The target is a bacterial DUF4437 domain-containing protein.

Target sequence: MSAKTLLVAATTLVLSPCLAAEPLAGNRYVPADKLPWYKEAPDLPVQLAPLWGDRAKGEGGTLLRTPGGFDSGLHNHTADYWAVVIEGEWRHWVPSTGEGKGVVLKPGAHWTQIKDQWHQDACVSKIPCTIFLFNRDPYVTHFPK

Starting antibody Fv, with heavy chain (HC) and light chain (LC) each numbered sequentially: VH: QVQLQESGPGLVKPSETLSLTCTVSGLPVDLFNLHWVRQAPGKGLEWLGVILPYGETDYNTPFTSRLTISVDTSKNQFSLKLSSVTAADTAVYYCARSRMSALEHWGQGTLVTVSS VL: EIVLTQSPDFQSVTPKEKVTITCRASQSISYLLHWYQQKPDQSPKLLIKHITQLQSGIPSRFSGSGSGTDFTLTINSLEAEDAATYYCQQMGWNSSTFGQGTKLEIK

Folding the sequences together gives this model.
């Protein structure tokens, strides 16, 4: 009486590693007068204070500060971003489509910007503007050639 | 290198329209902030207005009813039209390009005289 | 509207002197104040942007300072070629004004 050997084909599920943010090592408290403001480029009137991460390399939270009357010119970024106005009044618009034209963003207002889309920003208040900006992916800015 | 050059008639009659063109080389005309500034003989500089990427314009308040700034991408030029001119509009007219709000590149200027 | 008032309107100066030109704003302005030099029969030239930033090719004898409503252009050792008219400018996001100008002549 020959025993039938049942070959069960094992289907190997290949699970891609899920990219997860590193856990915080603990709480941090940074008073506003201790924020690490710096100028990213000497010829730009823009200051940055990283809250976490390095936005050029990956996920980060950053404060951005501009003078009142600042106008960025046309530019884009390599990453999506999410933003909130902390201080001042801000304009963000997409000139090619008209999206956001005529909108003034006051403190507490929120907007988003998709990657690679050409857009323009301005600080339309006389007082300086401060923006909180969040990005998930490496964030590099380009201007027209 | 970025270069700007004004051109147009040097003499315009009162009540007519002053029309100038700035020819731009070294950058696409419709992707940058481009300005007109004028200077009456013996006087200071007066900012007239700006054209932004894709054609949005902002004009100095005294000129809002008379001034038009426009772009012609096929010729890589932007233009100024000032209607209903008087002798007070006699000036050297400059085109300029800004970066981060500073006027970094200027044309050579062209004198326009308003006279009968 | 922001008015910029320069002082003095005119100054006759001797080479090697230190020269100070002031620009006073009618309202506090932040960072976007610029200085231009205009020689006779020439276009204006940007000297200093953003209050203090000296432009490439501009001699180090030029410097800018100030905040709030009071701004200064300094020429630490005047040269003959510095005889010109100097303008301050503020730039808003949709508007701009210039000071009335300061003319420097060489004695």

None of these binders has been made or assayed, so every structure and outcome is a prediction.

## Round 1: HC 101

How does the HC Ser101Asn variant compare in affinity with the starting design, the first template?

It is predicted to outperform it by a wide margin and becomes the template. In CDR-H3, Ser101 only grazes target Gly69 and Asp71. Asn101 hydrogen-bonds to the backbone of both and packs against target Phe70 and Asp71. The longer amide probably reaches backbone groups that serine cannot.

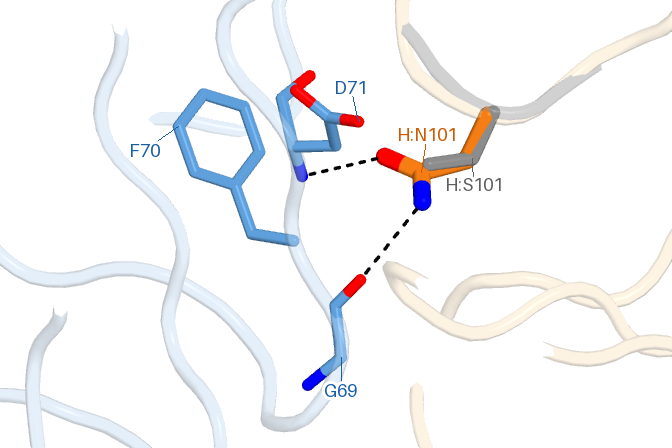
HC Ser101Asn, with the old side chain gray, the new one orange, and target Gly69, Phe70 and Asp71 blue. Only one of the repeated predictions is pictured each time, with dashes for its possible hydrogen bonds; the text counts only contacts that most of the models share.

## Round 2: LC 93 and 94

True or false: LC Trp93Phe with LC Asn94Ser would outperform the template?

False, the two are predicted to tie, and the template stays. In CDR-L3, Phe93 keeps the main-chain hydrogen bond to target Gly69 and the packing on Gly69, Ala122 and Val124, while trading target Arg91 for Asp71 and Trp93. Neither residue at LC 94 makes lasting contact. Although HC Leu31 loses target Pro144 and HC Asn33 loses its bond to target Gln120, a smaller ring seems adequate in this pairing.

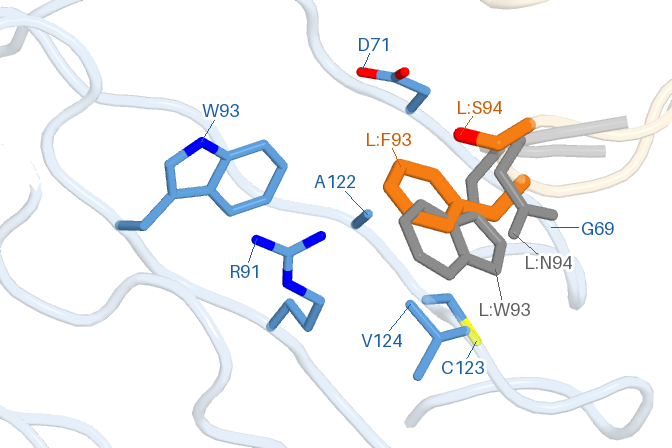
LC Trp93Phe and Asn94Ser, with target residues including Gly69, Arg91, Trp93 and Val124.

## Round 3: HC 54

What does HC Tyr54Asn do to recognition of the target?

Predicted recognition suffers badly. Tyr54, in CDR-H2, rests on target loop residues Pro95 and Ser96, whereas Asn54 lies against target Trp93. The light chain also loses contacts with target Asp43, Pro45 and Gly68, though LC His50 gains a bond to the Asp43 backbone. Aromatic rings stack well on proline, and a small amide is probably a poor replacement.

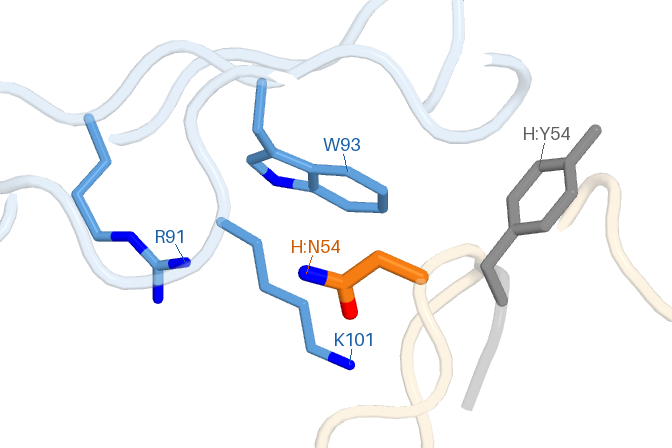
HC Tyr54Asn near target Arg91, Trp93 and Lys101, with the old binder overlaid on the new pose.

## Round 4: LC 53

Does LC Gln53Thr retain, exceed or fall short of the template's binding?

It is predicted to retain it, and the template is unchanged. Gln53, in CDR-L2, hydrogen-bonds to the backbone of target Pro42, while the shorter threonine merely brushes target Asp43. That bond apparently contributes little.

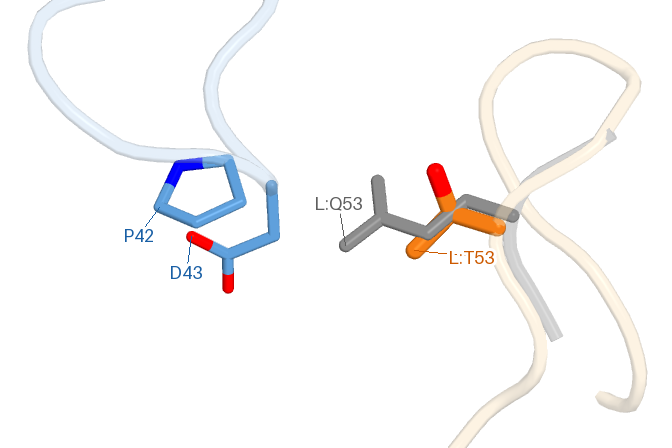
LC Gln53Thr beside target Pro42 and Asp43.

## Round 5: HC 31 and 33

In brief, what is the expected effect of HC Leu31Tyr with HC Asn33Gln?

The pair is expected to diminish binding greatly. In the template's CDR-H1, Leu31 packs against target Leu74 and Pro144, and Asn33 hydrogen-bonds to target Asp71 and Gln120. The variant cannot be placed reliably on the target, so its contacts are unknown. Larger side chains may crowd this patch, but neither substitution can be blamed individually.

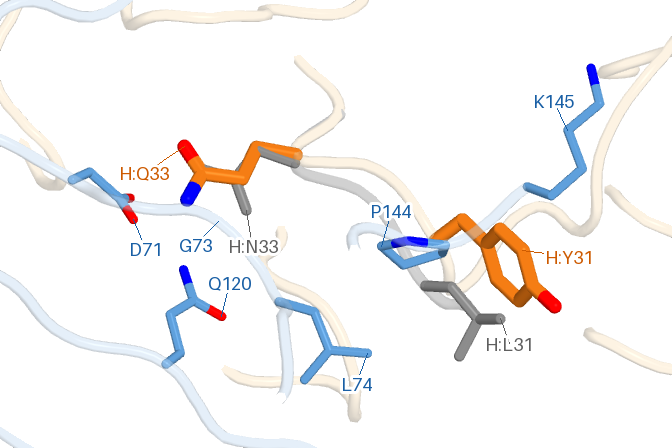
HC Leu31Tyr and Asn33Gln overlaid on the earlier design's pose, near target Asp71, Leu74, Gln120 and Pro144.

## Round 6: HC 100

Relative to the template, would HC Met100Val raise or lower binding?

Lower it, according to the prediction. Met100, in CDR-H3, touches target Leu44, Pro45, Phe70, Ser72 and Phe143. Short, branched valine keeps the first three but misses Ser72 and Phe143, probably leaving this largely hydrophobic pocket underfilled.

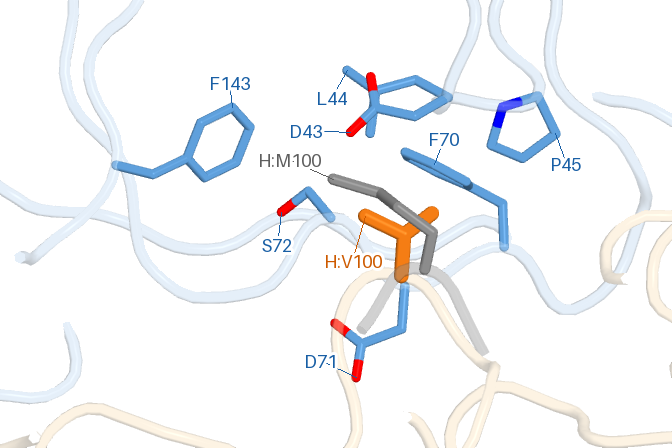
HC Met100Val among target Leu44, Pro45, Phe70, Ser72 and Phe143.

## Round 7: LC 31

How does the affinity of LC Tyr31Ile compare with the template's?

Its computed affinity is higher, and the substitution is carried forward. In CDR-L1, the template's Tyr31 contacts only target Pro67, while Ile31 meets both Pro45 and Pro67. A compact hydrophobic group may fit these prolines better, even though LC Lys49 stops packing against target Asp43.

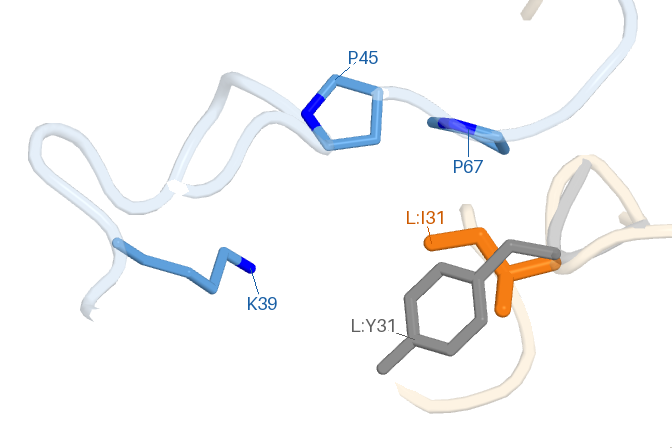
LC Tyr31Ile with target Lys39, Pro45 and Pro67.

## Round 8: HC 54

True or false: HC Tyr54Thr would bind better than the template?

False, it is predicted to underperform severely. Like asparagine, threonine gives up target Pro95 and Ser96 for Trp93, and here HC Phe32 also loses target Pro144. The similar cost of two different small residues suggests that tyrosine's ring and reach matter.

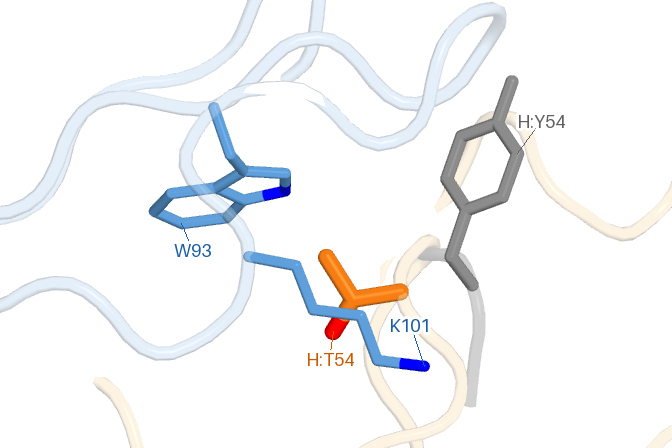
HC Tyr54Thr near target Trp93 and Lys101, with the old binder overlaid on the new pose.

## Round 9: HC 32

How does HC Phe32Tyr affect recognition of the target?

Modelled recognition looks essentially the same, so the template stays. Phe32, in CDR-H1, packs against target Pro144, while Tyr32 only skims Pro144 and Lys145. HC Leu27 gains contact with target Lys145, which may compensate.

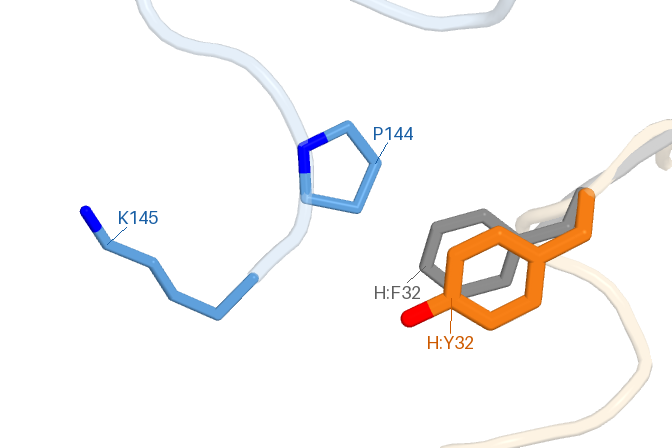
HC Phe32Tyr beside target Pro144 and Lys145.

## Round 10: HC 32 and 33

Does HC Phe32Pro with HC Asn33Tyr retain, exceed or fall short of the template's binding?

It falls far short in the prediction. Pro32 loses the contact with target Pro144. Tyr33 keeps hydrogen bonds to target Asp71 and Gln120 and packs against both and Gly73, while HC Arg97 gains a bond to the backbone of target Lys145. These contacts do not readily explain so large a drop. Proline may distort CDR-H1, or tyrosine may crowd it.

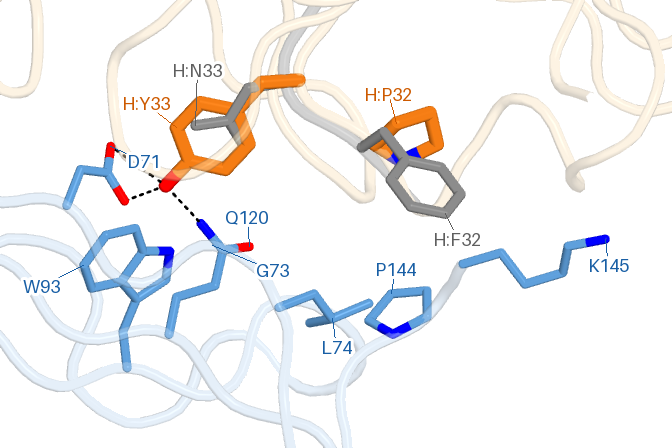
HC Phe32Pro and Asn33Tyr, with target residues including Asp71, Gly73, Gln120 and Pro144.

## Round 11: HC 31 and 54

What effect is expected from HC Leu31Phe with HC Tyr54Thr?

They are expected to diminish binding. Phe31 keeps leucine's contacts with target Leu74 and Pro144, while Thr54 again swaps target Pro95 and Ser96 for Trp93. HC Phe32 loses target Pro144, and HC Pro53 loses target Leu74. The drop is milder than with Tyr54Thr alone, so Phe31 may offset some of the cost, though the contacts do not show how.

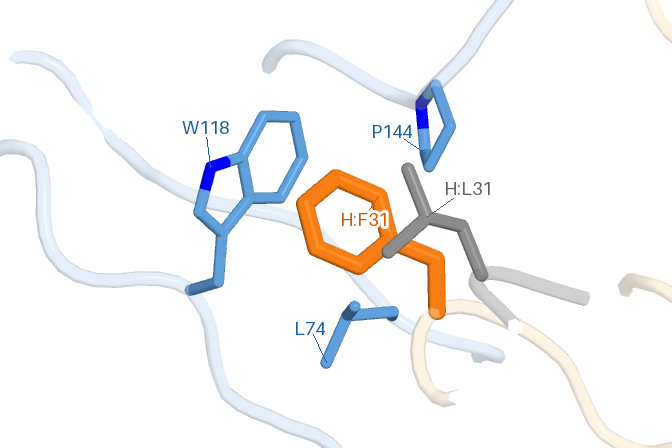
HC Leu31Phe with target Leu74, Trp118 and Pro144.

## Round 12: HC 100

Would HC Met100Phe be expected to raise or lower binding relative to the template?

It is expected to raise it, and the variant becomes the template. Phe100 keeps all of methionine's partners and adds target Asp43. The ring plausibly fills the pocket more completely, consistent with valine's loss. The gain comes despite HC Glu104 now lying near the like charge of target Asp43.

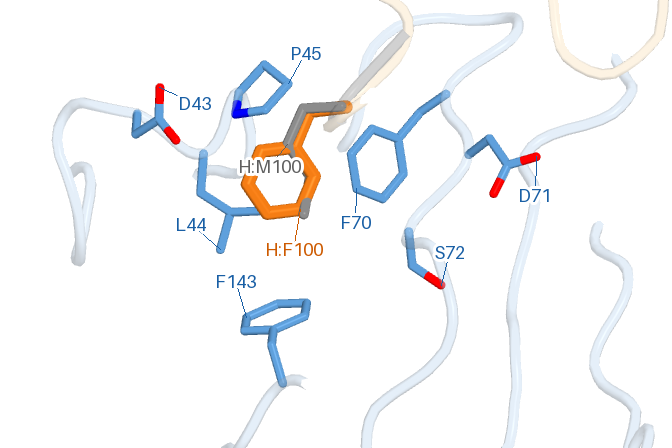
HC Met100Phe among target Asp43, Leu44, Pro45, Phe70, Ser72 and Phe143.

## Round 13: HC 58 and LC 53

How does HC Asp58Phe with LC Gln53Thr compare with the template in affinity?

The variant is predicted to outperform it, and both substitutions are kept. Neither residue at HC 58, in CDR-H2, contacts the target steadily, and LC Thr53 gives up the bond to target Pro42. LC Trp93 gains packing on target Ala122 but loses it on Gly69, and HC Asn101 stops packing on target Asp71.

The contacts leave the gain unexplained. Gln53Thr was neutral on an earlier template, which hints at Asp58Phe, but that substitution is never tried alone.

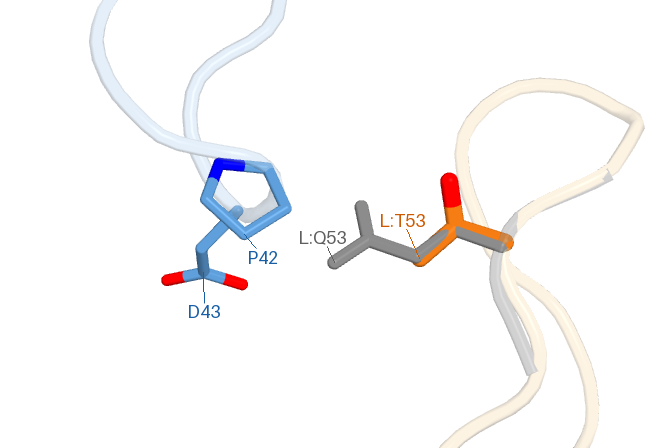
LC Gln53Thr next to target Pro42 and Asp43.

## Round 14: HC 33

True or false: HC Asn33Tyr would outperform the template?

False, its predicted binding is weaker. Tyr33 packs against target Asp71 and Gly73 and keeps the hydrogen bond to Gln120, but loses the one to Asp71. HC Pro53 also loses target Pro95. Since the round 10 variant fares poorly with both bonds intact, bulk may matter more than the missing bond.

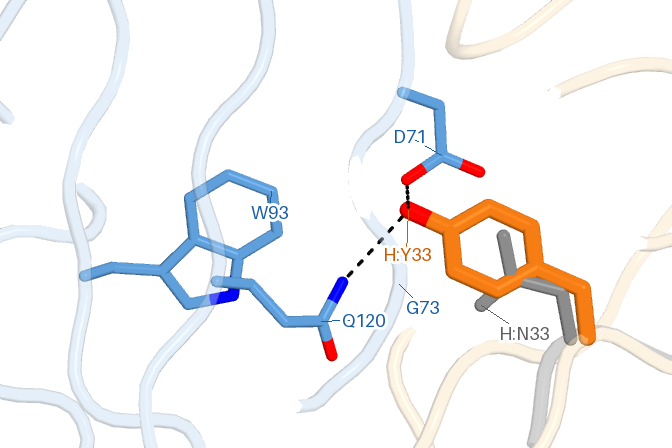
HC Asn33Tyr with target Asp71, Gly73, Trp93 and Gln120.

## What the target favors

The best design comes from round 13 and is predicted to bind far better than the start. It carries HC Asp58Phe, Met100Phe and Ser101Asn, with LC Tyr31Ile and Gln53Thr.

Final sequence: VH: QVQLQESGPGLVKPSETLSLTCTVSGLPVDLFNLHWVRQAPGKGLEWLGVILPYGETFYNTPFTSRLTISVDTSKNQFSLKLSSVTAADTAVYYCARSRFNALEHWGQGTLVTVSS VL: EIVLTQSPDFQSVTPKEKVTITCRASQSISILLHWYQQKPDQSPKLLIKHITTLQSGIPSRFSGSGSGTDFTLTINSLEAEDAATYYCQQMGWNSSTFGQGTKLEIK

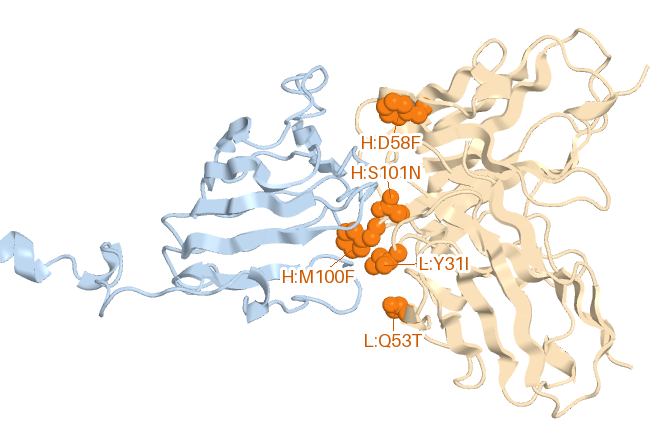
The final complex, with the target pale blue, the binder pale orange, and side chains that differ from the start as orange spheres.

The predictions favor asparagine at HC 101 to bond with the backbone of target Gly69 and Asp71, and a large hydrophobic residue at HC 100 for the pocket around target Leu44, Phe70 and Phe143. They also favor tyrosine at HC 54 against target Pro95, isoleucine at LC 31 beside target Pro67, and a compact amide at HC 33 bridging target Asp71 and Gln120. Modelled salt bridges join HC Glu56 to target Arg91, and HC Arg99 and LC Lys49 to target Asp43, though no round tests them.

LC 53 appears tolerant, as do HC 32 and LC 93 when kept aromatic, and phenylalanine at HC 58 may help indirectly. The predictions argue against small residues at HC 54 or HC 100, tyrosine at HC 33, and paired CDR-H1 substitutions that enlarge HC 33.